The target was a glutaredoxin domain-containing protein from Rhabditidae.

Target sequence: MGGSASTPPKPALSEHSKQIVEEVKQHAVVIYTKDGCGYCVKAKNELYEDGITYTEKNLNTVAKVIPNPQEYINGLMDLTRQRTVPQIFICGKFVGGYTELNALRPNLAKILETCSLDKGETLRREFASKI

Starting nanobody, numbered sequentially along the chain: EVQLVESGGGLVQPGGSLRLSCAASGFLFSVAGMSWVRQAPGKGLEWVAVIRFDDKETDYVDSVKGRFTISRDNAKKSLYLQMNSLRAEDTAVYYCARAINENDARNPLKLGVRGQGTLVTVSS

Predicted complex (target, then binder):
């Protein structure tokens, strides 16, 4: 059964995937979690120890407040191509789970400083006025 | 080690103003959300205000909206609370705290108050 590659699945993003793309751009660090997830705890503890602010989106909580929670979860999993939590976005970009977060740890603060500039949408204004 | 040092409190008459400061060290202030909480005499902690690391979002408890302004200076690693139109009910010890999980930024029990605070007394 080598047919897994016969149709590279590249469907158009669902409405939920598009919504998630916009949501994760609103925060420097977004972490998707579930109840009882040990690596989610490790990821949150690491961010806390380093003083890095994050937004947690607990999928169990999401399931209680939206009408079609499985479609939202599918949209996330389709977007990231990862079925496990945590799912971590930095500067609007999916970086993976805990292993990938831990690997970024030495440079994460510097990466986040770049986010702040990008999120501000600061145009590098070239003052054409010559002096 | 994380240190948060509050200052700027004092005795002020009703209608007066104070500016509180919080000096931060031991963590990367520029990526940390920050909250102010207060504790009135004989009462529990109350969340007062929150500011996102990049100044883009702020929020306040209803009783201080329009009177208090939270701000920050990331270069100086400092958090501020400008308090105007002070009332007797604002008498409290004020603390700053890190809001690491933004979902908990308005829950004083989850913020982990660390400093000595700064006393604000509003009295005739």
């Amino acid at each position: 059964m080598g047919g897994s590659a016969s149709t590279p699945p590249k469907p158009a993003l669902s409405e939920h995937s598009k919504q998630i793309v916009e949501e994760v751009k609103q925060h420097a660090v977004v972490i998707y979690t579930k109840d009882g997830c040990g690596y989610c705890v490790k990821a949150k503890n690491e961010l806390y120890e380093d003083g890095i602010t994050y937004t947690e989106k607990n999928l169990n909580t999401v399931a209680k407040v939206i009408p079609n929670p499985q479609e939202y979860i599918n949209g996330l999993m389709d977007l990231t191509r990862q079925r496990t939590v945590p799912q971590i976005f930095i500067c609007g970009k999916f970086v993976g789970g805990y292993t990938e977060l831990n690997a970024l740890r030495p440079n994460l603060a510097k990466i986040l400083e770049t986010c702040s500039l990008d999120k501000g949408e600061t145009l590098r204004r070239e003052f054409a006025s010559k002096i | 080690e994380v240190q948060l040092v509050e200052s700027g409190g004092g005795l002020v008459q009703p209608g007066g103003s104070l500016r509180l400061s919080c000096a931060a060290s031991g963590f990367l202030f520029s990526v940390a959300g920050m909250s102010w909480v207060r504790q009135a005499p004989g009462k529990g902690l109350e969340w007062v205000a929150v500011i996102r690391f990049d100044d883009k979002e702020t929020d306040y408890v209803d009783s201080v909206k329009g009177r208090f302004t939270i701000s920050r200076d990331n270069a100086k690693k400092s958090l501020y609370l400008q308090m105007n139109s002070l009332r007797a009910e604002d008498t409290a010890v004020y603390y700053c705290a890190r809001a690491i999980n933004e979902n908990d930024a308005r829950n004083p029990l989850k913020l982990g108050v660390r400093g000595q605070g700064t006393l604000v007394t509003v009295s005739s």

All structures and effects on binding described here were computed predictions, not measurements.

In round 1, the CDR3 mutation A99V was strongly favored by the calculation over the starting design and became the current lead. V99 kept the backbone hydrogen bond to target T53 and added packing against it, suggesting that the branched side chain filled space left by alanine. The binder also shifted: its L28 reached target L112 and E113, while its V31 traded contacts with target I52 and T53 for target A28.

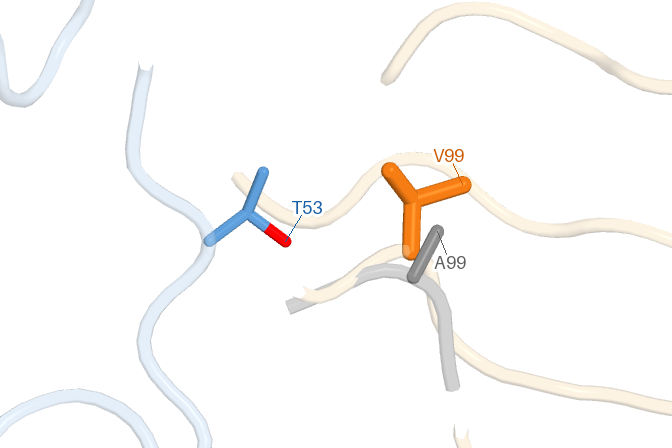
A99V beside target T53, with the old side chain in gray, the new one in orange and target residues in blue. These views use one predicted model apiece and draw its polar contacts as dashes; the text counts only contacts that most of the models share.

Round 2 tested I100V in CDR3, which made little difference and was not kept. Both side chains lay against target Y48 and Y54, and the backbone hydrogen bond with Y54 survived a change in pose. The shorter side chain appeared sufficient for this aromatic patch.

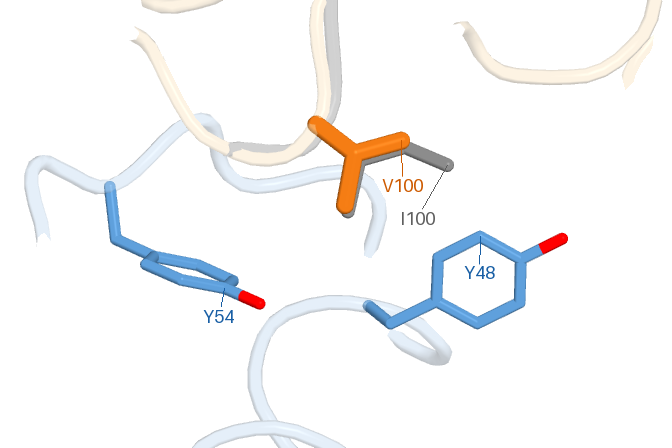
I100V with target Y48 and Y54.

The calculation was indifferent to E57Q in CDR2 in round 3, leaving the current lead in place. Neither residue made a lasting contact with the target, which probably explained why removing the charge mattered little.

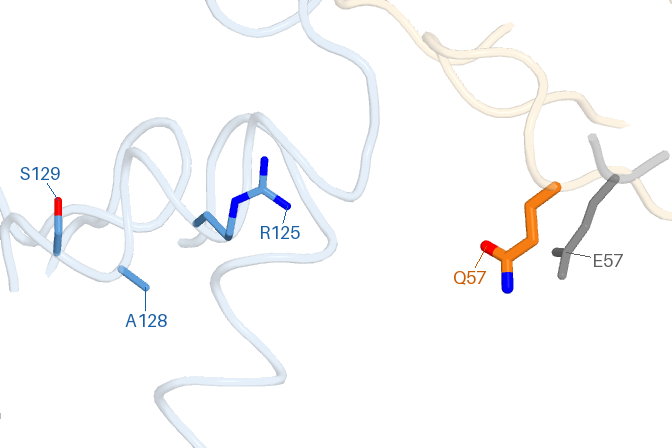
E57Q with target R125, A128 and S129.

In round 4, V31F in CDR1 was favored and carried forward. V31 had rested on target A28, whereas F31, in a shifted pose, packed against L112 on a target helix and restored the backbone pairing with target T53. The larger aromatic side chain may have reached the hydrophobic helix surface while keeping its own backbone beside T53.

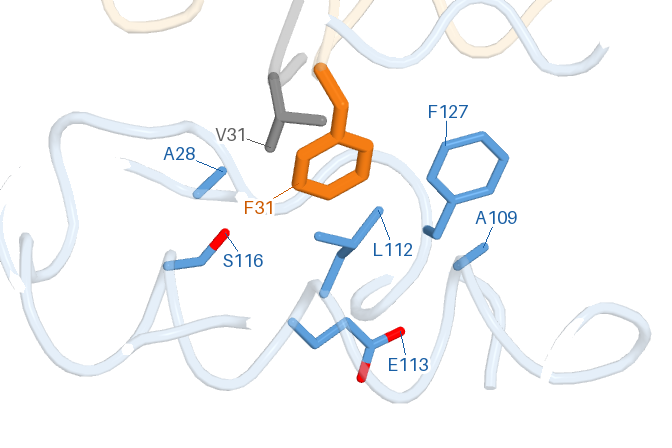
V31F with target A28, A109, L112, E113, S116 and F127.

Round 5 introduced V99L in CDR3, which the calculation disfavored, so valine stayed. L99 retained both the hydrogen bond and the packing with target T53, while the binder moved and brought its R52 and E57 against target L123. These contacts did not explain the decline, although leucine may have fitted the space less well.

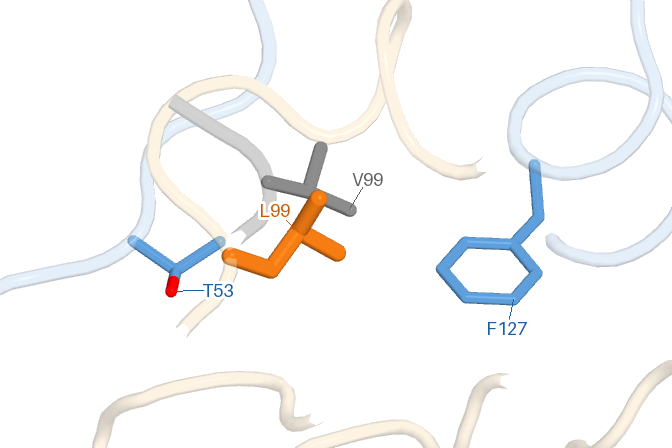
V99L with target T53 and F127.

Round 6 combined L28Y and F31I in CDR1; the pair was disfavored and dropped. Y28 kept contact with target A109 and added E113, but lost the packing on target I52 and the backbone hydrogen bond with target D50. I31 still touched target L112 but no longer paired with the T53 backbone. CDR1 appeared less well anchored, though this round could not separate the effects of the mutations.

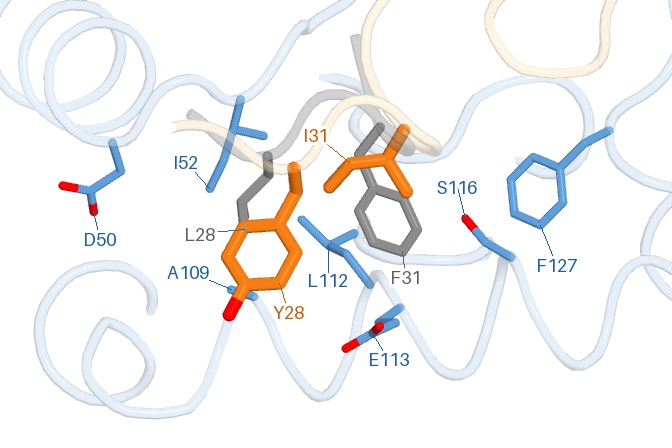
L28Y and F31I with target residues including D50, I52, A109, L112 and E113.

In round 7, the calculation strongly disfavored F31Q in CDR1, and phenylalanine was retained. Q31 stayed against target L112 and formed a hydrogen bond to target S116, but the pose changed and the backbone pairing with target T53 disappeared. A flexible polar side chain seemed a poor substitute for the ring on this surface, even with a new polar partner.

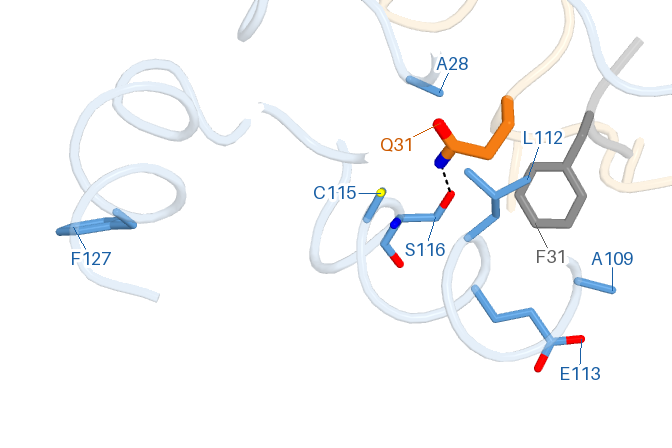
F31Q with target residues including A109, L112, E113 and S116.

The CDR1 mutations S30K and G33S, made together in round 8, were favored, and both entered the current lead. S30 had lacked a stable partner, whereas K30 formed a salt bridge with target E113. S33 kept the backbone hydrogen bond to target T53 and added packing that glycine had not provided. Charge pairing, a closer fit or the accompanying change in pose could each have contributed, as neither mutation was tested alone.

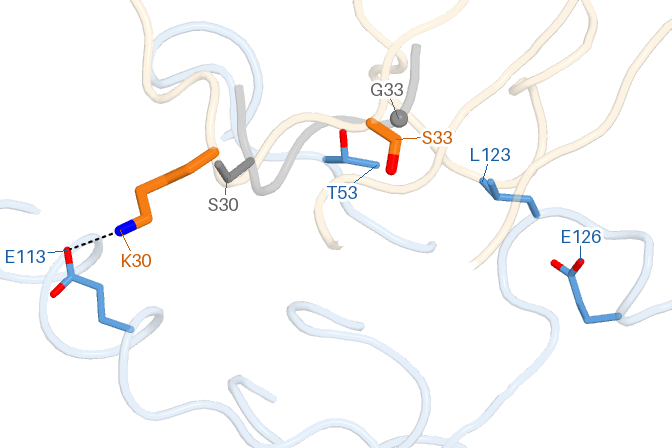
S30K and G33S with target T53, E113, L123 and E126.

Round 9 tested I100L in CDR3, which was neither favored nor disfavored and was not adopted. Leucine preserved the packing on target Y48 and the backbone hydrogen bond with target Y54, but no longer packed against Y54. Together with I100V, this suggested that the position accepted several aliphatic shapes.

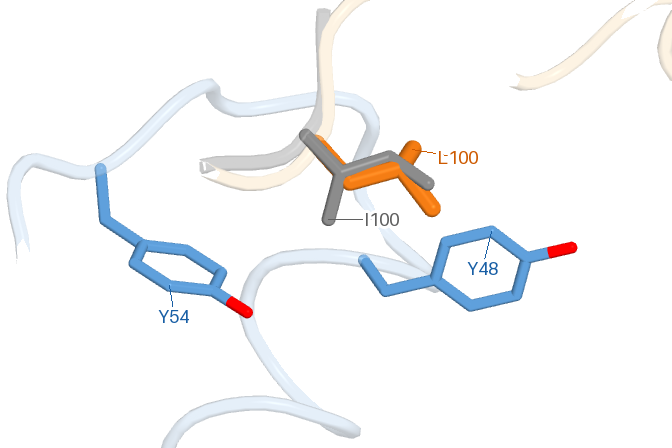
I100L with target Y48 and Y54.

In round 10, F53Y in CDR2 came out about level with the current lead, which stood. Binder F53 had touched target A28 and L117; Y53 stayed on A28 and formed a hydrogen bond to its backbone, but lost L117. The polar gain may have offset the hydrophobic loss.

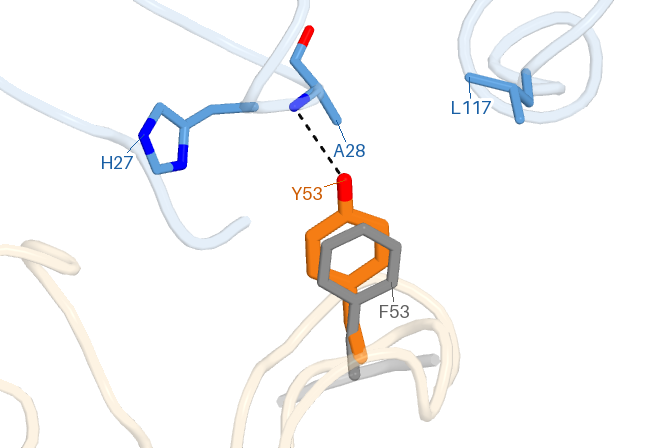
F53Y with target H27, A28 and L117.

V50I in CDR2, tested in round 11, was neutral in the calculation and was set aside. Neither valine nor isoleucine engaged the target consistently, and new packing between binder D54 and target A28 brought no evident benefit.

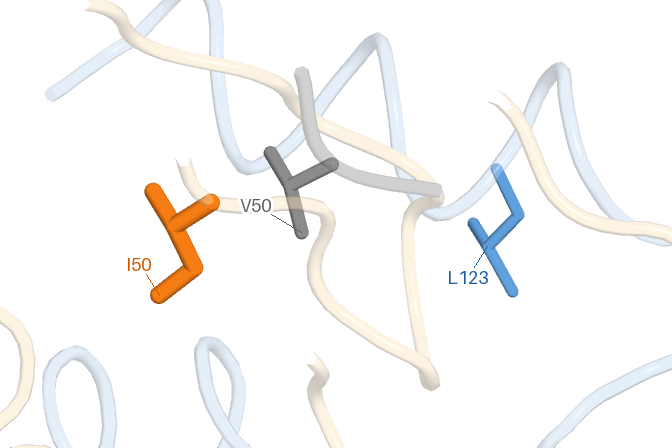
V50I with target L123.

In round 12, N101F in CDR3 was strongly disfavored and rejected. N101 had packed against target Y54 and formed hydrogen bonds to both the backbone and the side chain of target E56. The variant could not be placed reliably on the target, so its contacts were unknown. A phenyl ring cannot reproduce the hydrogen bonds of an amide, and its bulk may also have been hard to accommodate.

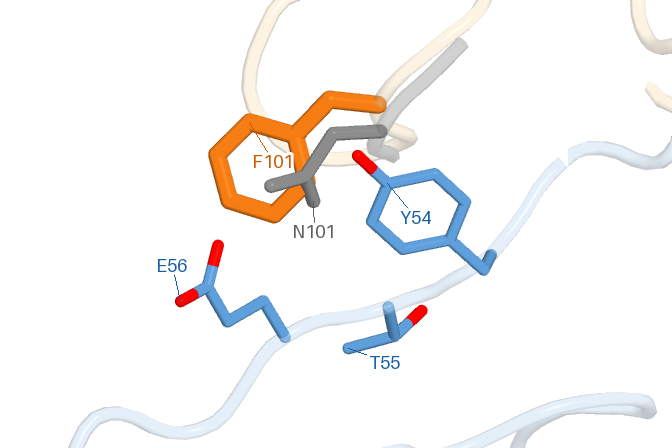
N101F with target Y54, T55 and E56.

Round 13 introduced R98V in CDR3, which the calculation disfavored by a wide margin, so arginine remained. R98 had lain against target Y48 and G51 and donated a hydrogen bond to the Y48 backbone, whereas V98 only grazed G51. As the pose changed, binder F27 lost target G51, and binder L28 lost target D50 and I52. The long arginine side chain may therefore have helped to seat CDR1 as well.

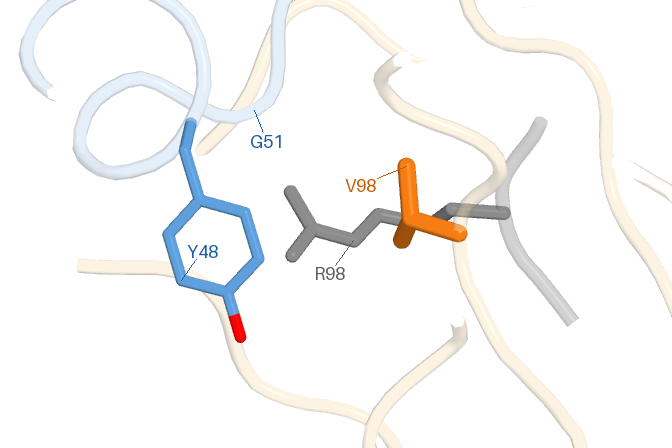
R98V with target Y48 and G51.

In round 14, the CDR1 mutation F31I on its own was strongly disfavored and discarded. In the current lead, F31 covered target A109, L112 and E113 and paired with the target T53 backbone; I31 kept only L112. Binder L28 also lost target D50 and I52, and binder S33 stopped packing on T53. Hydrophobicity alone thus seemed insufficient, with the size and shape of the ring likely to matter.

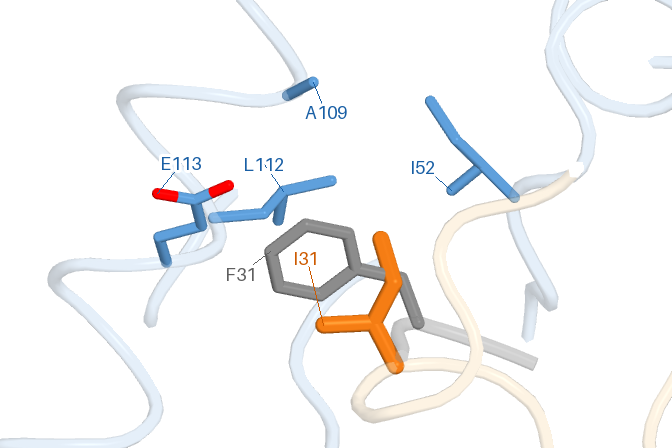
F31I with target I52, A109, L112 and E113.

The calculation showed no clear preference for or against R52G in CDR2 in round 15, and the current lead was unchanged. Binder R52 had only brushed target Q26 and G120, and G52 made no persistent contact. Although the pose shifted, this peripheral arginine appeared dispensable, unlike R98.

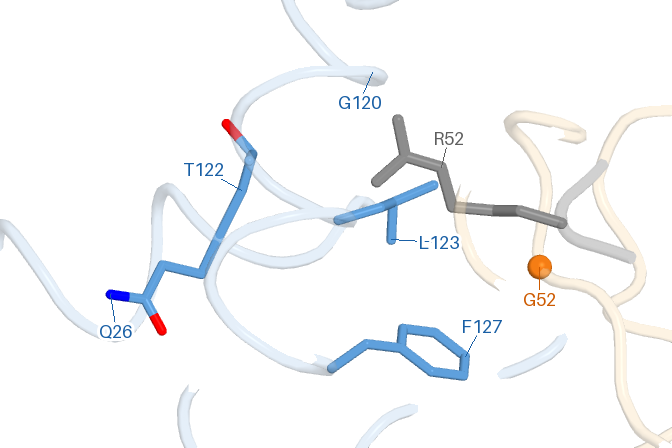
R52G with target Q26, G120, T122, L123 and F127.

In round 16, K56G in CDR2 was favored by the calculation and was kept. Neither lysine nor glycine contacted the target steadily, but binder D54 gained packing on target A28. That contact had also appeared with V50I without benefit, so the contacts did not account for the result. Glycine may have allowed a more comfortable loop conformation.

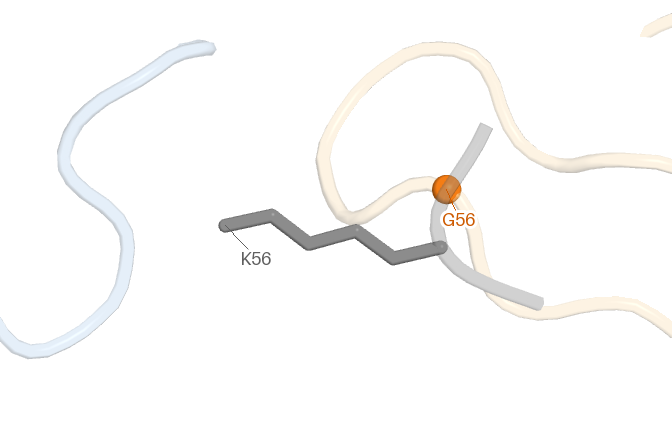
K56G, with no target residue near enough to be drawn.

The best design of the series carried S30K, V31F, G33S, K56G and A99V. It was strongly favored over the starting nanobody, and its interface was predicted with confidence.

Final sequence: EVQLVESGGGLVQPGGSLRLSCAASGFLFKFASMSWVRQAPGKGLEWVAVIRFDDGETDYVDSVKGRFTISRDNAKKSLYLQMNSLRAEDTAVYYCARVINENDARNPLKLGVRGQGTLVTVSS

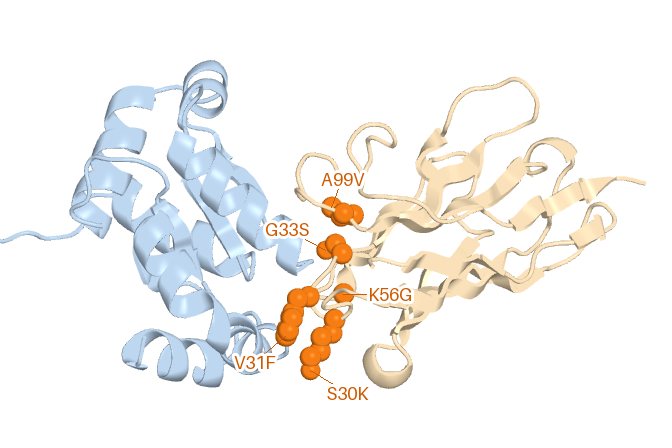
The final complex, with the target in pale blue, the binder in pale orange and side chains that differ from the start as orange spheres.

Overall, the predictions favored a binder that formed hydrogen bonds along target T53 to E56, using the backbone of its residues 31, 33, 99, 100 and 102 together with a compact polar side chain, N101. Around that core, they preferred the aromatic F31 against target A109, L112 and E113, valine over alanine or leucine at binder position 99, and the long hydrogen bond donor R98 at target Y48 and G51. A positive K30 facing target E113 and a small S33 against target T53 were favored as a pair, and glycine was preferred to lysine at binder position 56.

Binder position 100 accepted each aliphatic residue tried, and the mutations at binder positions 50, 52, 53 and 57 had little predicted effect on binding. The changes to avoid in the binder, according to the calculation, were an aliphatic or polar replacement for F31, leucine at 99, a bulky hydrophobic residue at 101 and a short one at 98.